User: The target is a sulfocyanin-like C-terminal domain-containing protein from a Gemmatimonadota bacterium, possibly just one domain of it, and the binder is a nanobody.

Target sequence: MRRGGLNGALNFNGFRDGGLTLTVPVGWTVVMHFRNHDGMLPHSAEIIADTHPLPTGPVAPAFPRAFTLRLDQGLISEQTDDLRFIADKGGSYLIFCGVPGHGAAGMWVRFEVSGSVQKPSLAATPAGKP

Starting nanobody: EVQLQASGGGFVQPGGSLRLSCAASGYTFRPLLMGWFRQAPGKEREFVSAIFTFGPGDTYYADSVKGRFTISRDNSKNTVYLQMNSLRAEDTATYYCAPSYVYSGDNYKGGYDYWGQGTQVTVSS

Computed backbone of the complex, before any changes:
């Protein structure tokens, strides 16, 4: 059983508050494999527009099918699901947990769809700032 | 800022083994990869091995060390290890560890801009 504080469980792969940026080229098919590794809290994932203030619960995804099952209720420990979508609109987005309160408490990272890159990339940044 | 301490170097006979450690301390800014590089006198610094700090922990090796060296990590200690077996005279070098905060395409050798102090490995012939 995993142990940690509440904010210690509100992250994607150990990143939160925009501490990671995933960039993909415009027009690529994106498949994200989601697994809830938290022993205590349910979690979900969706791609949303980068807007502020952050939503307090799930909102419409920015791309068709860009969300996990049980977006509002969350998947429980060790459950999995895939997000499968085409990133056909350039811009700045978030990978965001739709379980009420989780995203607003910092469970999100950055997702960029760029017309000026030819290959995907990851970049780690200080949490909370671009 | 991450503080990096490479250690575990020493003098060893050909065919011997050493285990290098790279401890990171003092910071919450997580790198994407940790890499080992080495530099012999009069030569350019060269890539040895790298490991992702998250997920399944994919590893990478220079062709010259594949099958002899193994990189591993202990995230609870913020430490990366390099197990060096079947050492040869040409492995003699100062070994450095470094973080990378970017990963673009399949480039596991780039983005290592900060270097800790190295540790000397000497393989006698």
């Amino acid at each position: 059983m995993r142990r940690g504080g509440l904010n210690g469980a509100l992250n994607f792969n150990g990143f939160r508050d925009g501490g990671l940026t995933l960039t993909v080229p415009v027009g690529w098919t994106v498949v994200m494999h989601f697994r809830n590794h938290d022993g205590m809290l349910p979690h979900s994932a969706e791609i949303i527009a980068d807007t502020h203030p952050l939503p307090t619960g799930p909102v419409a995804p920015a791309f068709p099918r860009a969300f996990t099952l049980r977006l509002d209720q969350g998947l429980i420990s060790e459950q999995t699901d895939d997000l499968r979508f085409i990133a056909d609109k350039g811009g700045s987005y978030l990978i965001f947990c739709g379980v009420p309160g989780h995203g607003a408490a910092g469970m999100w990272v950055r997702f960029e769809v760029s017309g000026s890159v030819q290959k995907p990339s990851l970049a780690a940044t200080p949490a909370g700032k671009p | 800022e991450v503080q990096l301490q490479a250690s575990g170097g020493g003098f060893v006979q050909p065919g011997g083994s050493l285990r290098l450690s790279c401890a990171a301390s003092g910071y919450t800014f997580r790198p994407l990869l940790m890499g080992w590089f080495r530099q012999a006198p009069g030569k350019e610094r060269e890539f040895v091995s790298a490991i992702f700090t998250f997920g399944p922990g994919d590893t990478y090796y220079a062709d010259s060390v594949k099958g002899r060296f193994t990189i591993s990590r202990d995230n609870s200690k913020n430490t990366v290890y390099l197990q060096m077996n079947s050492l040869r005279a040409e492995d003699t070098a100062t070994y450095y560890c470094a973080p990378s905060y970017v990963y673009s395409g399949d480039n596991y050798k780039g983005g290592y801009d900060y270097w800790g102090q190295g540790t000397q490995v000497t393989v006698s012939s």

Which site are we looking at?

Advisor: It combines the target's C-terminal stretch, Lys119 to Gly128, which runs through a short strand, with nearby residues such as Asn13, Phe15, Leu20 and His37. Numbering is sequential along each chain, with no antibody scheme. Every structure and binding effect here is a model's prediction, not a measurement.

User: The starting design is the incumbent. What about arginine in place of its Tyr101 and alanine in place of Tyr103, both in CDR3?

Advisor: The model cannot place the starting nanobody reliably, so neither tyrosine has known contacts. The pair is expected to hurt, and the mutant's position is just as uncertain.

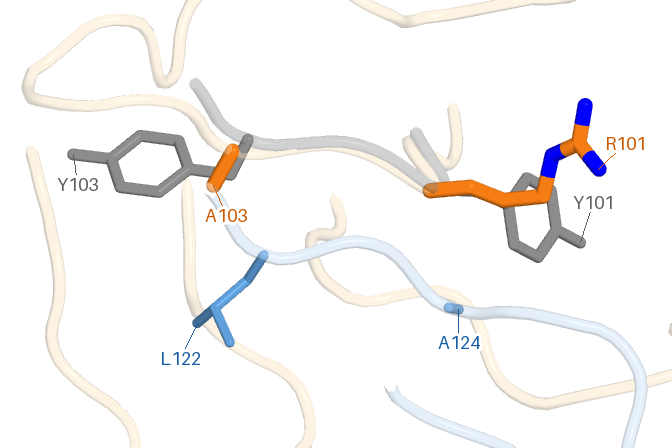
Arginine at 101 and alanine at 103 with target Leu122 and Ala124; old side chains are gray, new ones orange and target residues blue. Each close-up shows one of several predicted models, with close polar atoms joined by dashes; some don't hold up in repeat predictions, and the text doesn't count them.

User: Leucine in place of Arg30 in CDR1, with isoleucine in place of Gly105 in CDR3?

Advisor: Neither original has a dependable partner. Predicted affinity falls, and these hydrophobic replacements yield no settled pose.

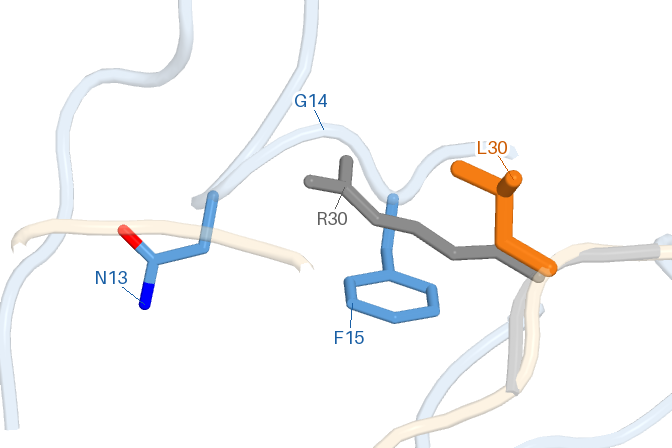
Leucine at 30 with target Asn13, Gly14 and Phe15.

User: Tyrosine in place of Leu32 in CDR1, and alanine in place of Ser104 in CDR3?

Advisor: Their contacts are also unknown. The mutant is expected to be a weaker binder, with no trustworthy interface to show why.

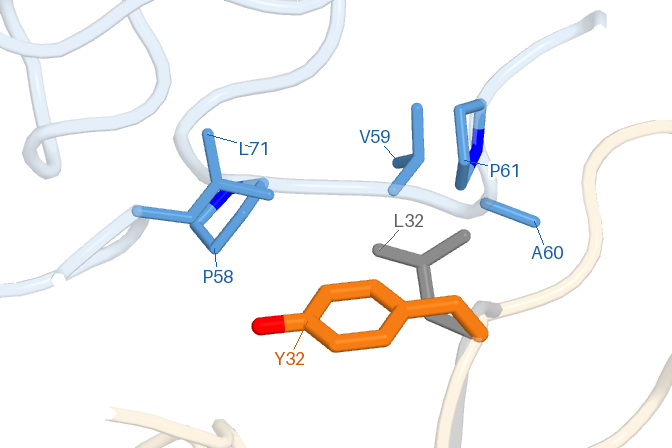
Tyrosine at 32 with target Pro58, Val59, Pro61 and Leu71, the old binder overlaid on the new pose.

User: Tryptophan in place of Tyr101, and valine in place of Tyr103?

Advisor: Starting from the same unplaced tyrosines, this is predicted to impair binding. The pose stays doubtful, and the two effects cannot be separated.

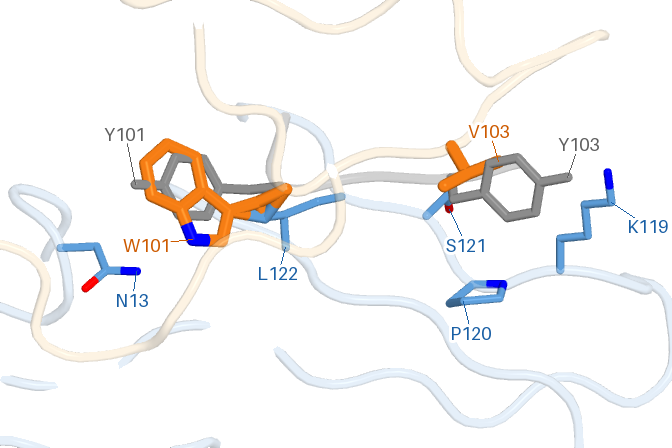
Tryptophan at 101 and valine at 103 with target Asn13 and Lys119 to Leu122, the old binder overlaid on the new pose.

User: Arginine in place of Phe29, in CDR1?

Advisor: Phe29 has no established contact. The mutant is less likely to bind, by the model, and the added charge finds no clear partner.

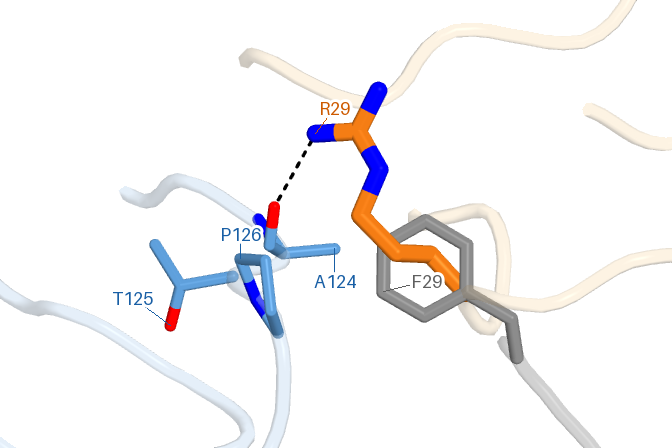
Arginine at 29 with target Ala124, Thr125 and Pro126.

User: Tyrosine in place of Phe54, in CDR2?

Advisor: What that ring touches is unresolved. Adding the hydroxyl is expected to hurt, for reasons the uncertain structure cannot reveal.

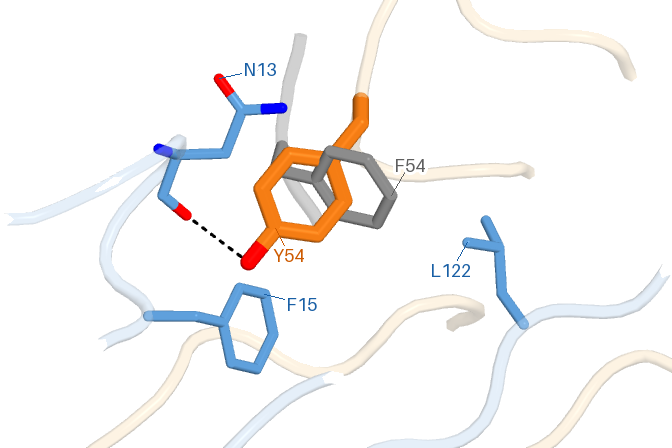
Tyrosine at 54 with target Asn13, Phe15 and Leu122.

User: Aspartate in place of Tyr103?

Advisor: Again there are no reliable contacts to start from. Predicted affinity falls and the binder remains unplaced, so the starting design stays the incumbent.

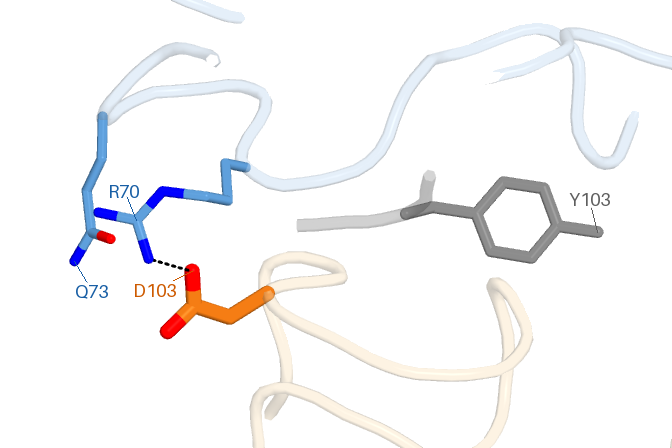
Aspartate at 103 with target Arg70 and Gln73, the old binder overlaid on the new pose.

User: Asparagine in place of Phe29, and threonine in place of Ser104?

Advisor: Neither old residue has a defined partner. This pair is predicted to improve binding and becomes the incumbent, now with a credible pose. Asn29 hydrogen-bonds to the backbone of target Thr125 and rests against Thr125 and Pro126, while Thr104 meets target Ser121. A compact amide plausibly suits exposed backbone, which a phenyl ring cannot hydrogen-bond to, though either change could be responsible.

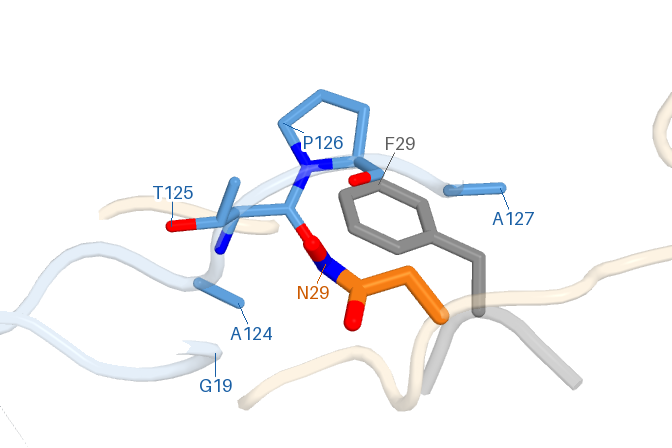
Asparagine at 29 with target Gly19 and Ala124 to Ala127.

User: From there, tryptophan in place of Asn29 and phenylalanine in place of Val102?

Advisor: Asn29 makes that bond to Thr125, and Val102 only grazes target Leu122 and Ala123. The mutant is expected to be a weaker binder. The pose becomes unreliable, perhaps through losing the amide or through crowding by either ring.

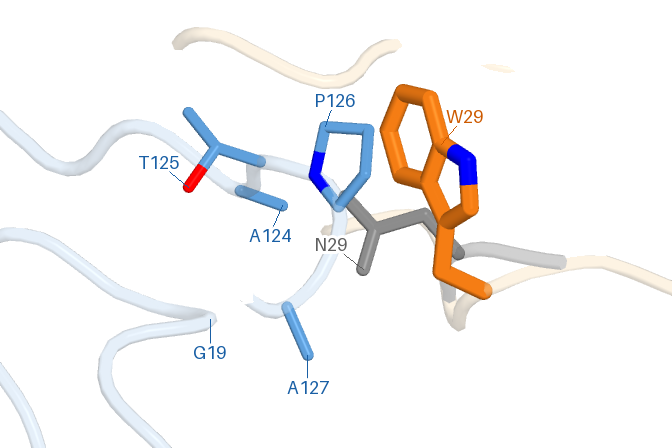
Tryptophan at 29 with target Gly19 and Ala124 to Ala127.

User: Tryptophan in place of Phe54, with aspartate in place of Tyr103?

Advisor: Phe54 lies against target Asn13 and Phe15, and Tyr103's backbone hydrogen-bonds to that of target Leu122. Predicted affinity falls steeply, and the model no longer settles on a pose. The larger ring may not fit, or a charge may be unwelcome beside the leucine.

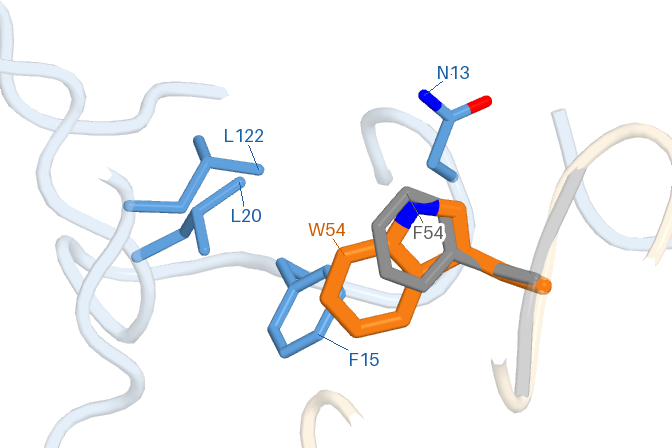
Tryptophan at 54 with target Asn13, Phe15, Leu20 and Leu122, the mutant overlaid on the earlier pose.

User: Phenylalanine in place of Asn29, and serine in place of Tyr103?

Advisor: These residues bond to the target backbone at Thr125 and Leu122 respectively. The mutant is far less likely to bind, by the model, and has no dependable pose. Keeping Thr104 does not rescue it, but the damage could come from either change.

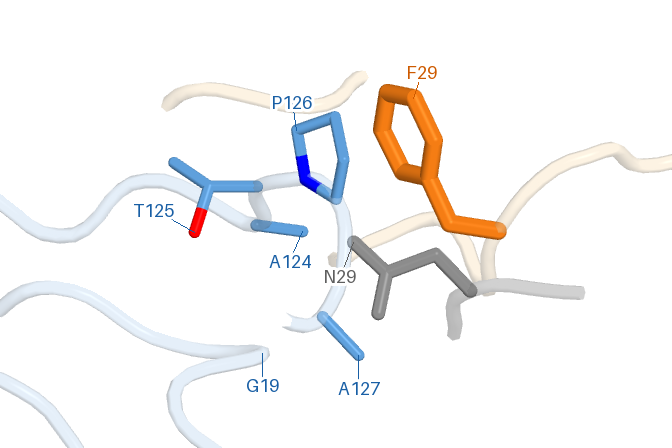
Phenylalanine at 29 with target Gly19 and Ala124 to Ala127.

User: Valine in place of Arg30, and leucine in place of Tyr101?

Advisor: Arg30 leans on target Phe15, while Tyr101 touches target Ala124 and pairs with its backbone. The changes are expected to hurt. Both replacements keep those contacts, but the binder's Asn29 loses its hold on Thr125 and Pro126, suggesting that one or both old side chains help position it.

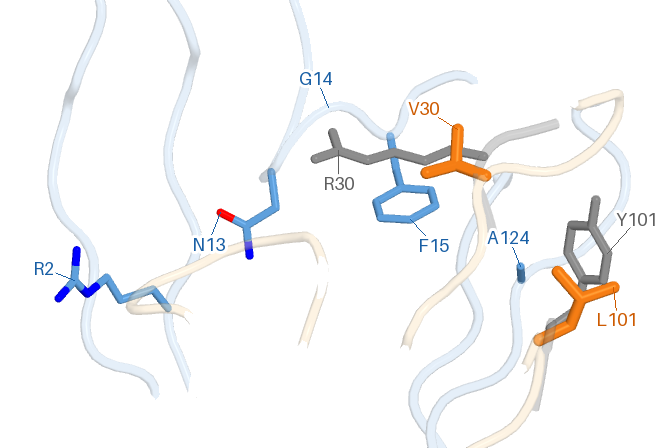
Leucine at 101 and valine at 30 with target Asn13, Gly14, Phe15 and Ala124.

User: Isoleucine in place of Leu32, and leucine in place of Gly55 in CDR2?

Advisor: Leu32 sits against target Phe15 and Leu122 to Ala124, whereas Gly55 has no consistent contact. Predicted affinity rises, making this the incumbent. Ile32 exchanges Phe15 for target Leu20 and keeps the rest, and Leu55 reaches target His37. A closer fit to the hydrophobic patch and the extra covered surface may both contribute.

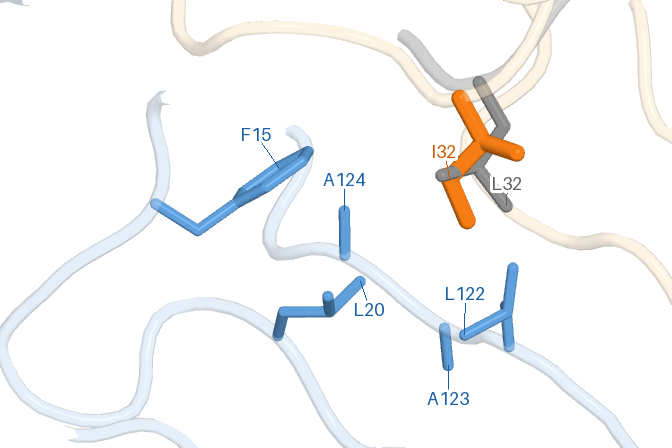
Isoleucine at 32 with target Phe15, Leu20 and Leu122 to Ala124.

User: Asparagine in place of Arg30, and leucine in place of Ile32?

Advisor: Arg30 now hydrogen-bonds to the backbone of target Asn13 and lies along Gly14 and Phe15, while Ile32 reaches Leu20. This is predicted to impair binding. Asn30 retains only Phe15, Leu32 swings back from Leu20 to Phe15, and the binder's Tyr101 loses touch with Thr125. Arginine's reach, isoleucine's shape or both seem to matter.

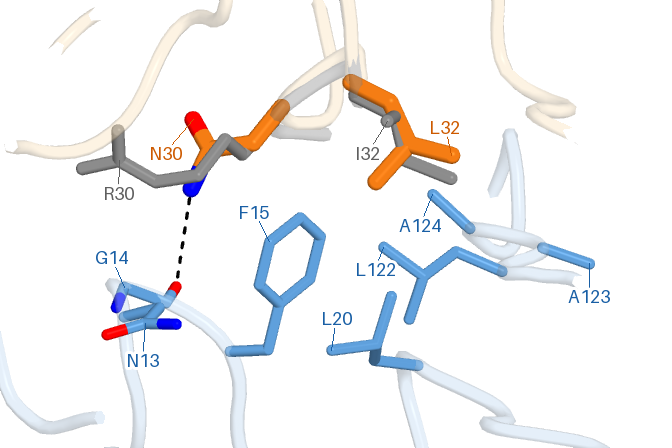
Leucine at 32 and asparagine at 30 with target Asn13 to Phe15, Leu20 and Leu122 to Ala124.

User: Leucine in place of Phe54, and threonine in place of Tyr114 in CDR3?

Advisor: Phe54 covers target Asn13 and Phe15, and Tyr114 meets target Pro126. The mutant is expected to be a weaker binder. Leu54 keeps the same partners, but Thr114 makes no lasting contact. Aromatic rings pack well on proline, so that loss may explain it, although leucine could also fit less snugly.

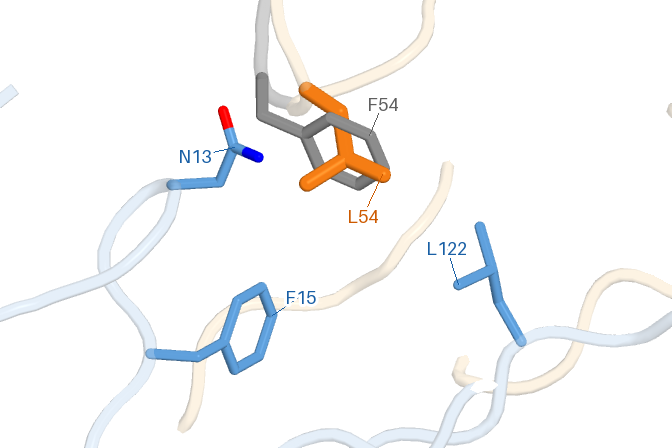
Leucine at 54 with target Asn13, Phe15 and Leu122.

User: Isoleucine in place of Tyr101, and asparagine in place of Tyr103?

Advisor: Tyr101 spans target Ala124 to Pro126 and Tyr103 rests on Leu122, each also pairing backbone to backbone. Predicted affinity falls sharply, and the pose is no longer credible. The backbone groups remain available, so the rings probably help hold CDR3 against the target.

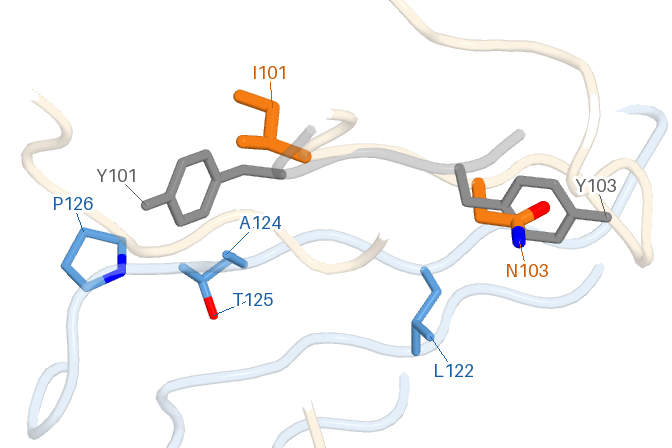
Isoleucine at 101 and asparagine at 103 with target Leu122 and Ala124 to Pro126.

User: Tryptophan in place of Tyr101, by itself?

Advisor: That tyrosine pairs with Ala124's backbone and lies along Ala124 to Pro126. The change is expected to help greatly, and the mutant becomes the incumbent. Trp101 keeps those contacts and adds a hydrogen bond to Thr125's backbone, presumably through its indole NH. The binder's Val2 and Tyr27 now close on Pro126, and its Thr28 pairs with that proline's backbone, though Ile32 gives up Ala124. The broader ring seems to seat the target's tail more firmly. Its earlier appearance came with valine at 103, in a design without a settled pose, which may have masked the benefit.

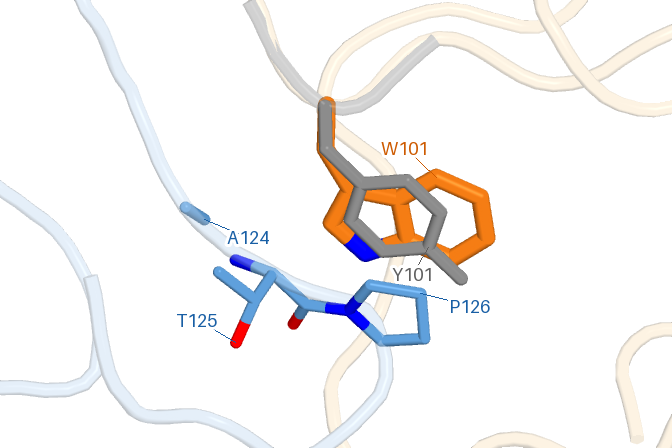
Tryptophan at 101 with target Ala124, Thr125 and Pro126.

User: Valine in place of Thr28 in CDR1, and isoleucine in place of Tyr103?

Advisor: Thr28 pairs with the backbone of target Pro126, and Tyr103 both pairs with and rests on Leu122. The mutant is much less likely to bind, by the model. Those contacts survive, and Val28 even adds target Ala127 and Gly128, but Trp101 loses its bond to Thr125. That may contribute, though the contacts do not fully explain so large a drop.

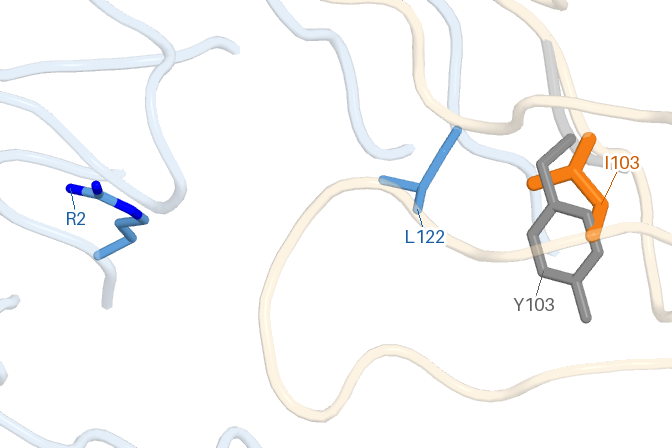
Isoleucine at 103 with target Arg2 and Leu122.

User: Which design is best overall?

Advisor: The one carrying Asn29, Ile32, Leu55, Trp101 and Thr104. It is expected to be a far stronger binder than the start, and the model is confident of its interface.

Its sequence: EVQLQASGGGFVQPGGSLRLSCAASGYTNRPILMGWFRQAPGKEREFVSAIFTFLPGDTYYADSVKGRFTISRDNSKNTVYLQMNSLRAEDTATYYCAPSWVYTGDNYKGGYDYWGQGTQVTVSS

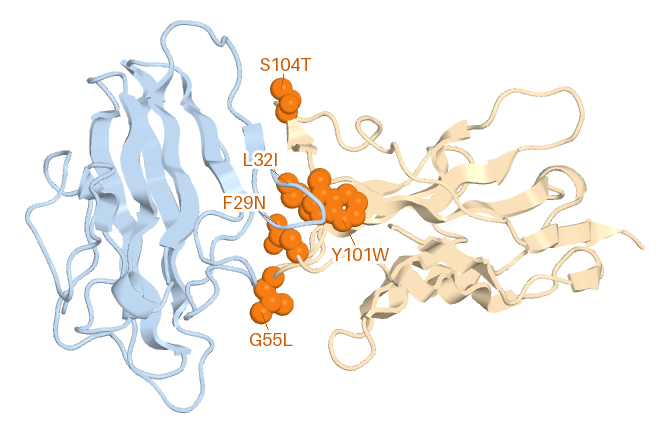
The whole final complex, with the target pale blue, the binder pale orange and side chains that differ from the start as orange spheres.

User: So what does this target want from a binder?

Advisor: The predictions favor gripping the backbone of its C-terminal stretch. The binder's Gly105, Tyr103 and Trp101 pair with target Pro120, Leu122 and Ala124 like a neighboring strand, while Thr28 and Asn29 pair with Pro126.

Among binder side chains, the clearest preference is at 101, for a broad aromatic that can donate a hydrogen bond. With less certainty, since they were changed in pairs, the model favors a small amide at 29, bonding to the backbones of target Gly19 and Thr125, and threonine at 104 against Ser121. It also favors aliphatic residues at 32 and 55 against target Leu20 and His37, Arg30 and Phe54 over target Phe15, and Tyr114 on Pro126.

The predictions argue against bulky residues at 29, aliphatic ones at 101 and shorter ones at 30. Above all, they argue against replacing Tyr103: every mutant lacking it has lower predicted affinity, although only aspartate is tested alone.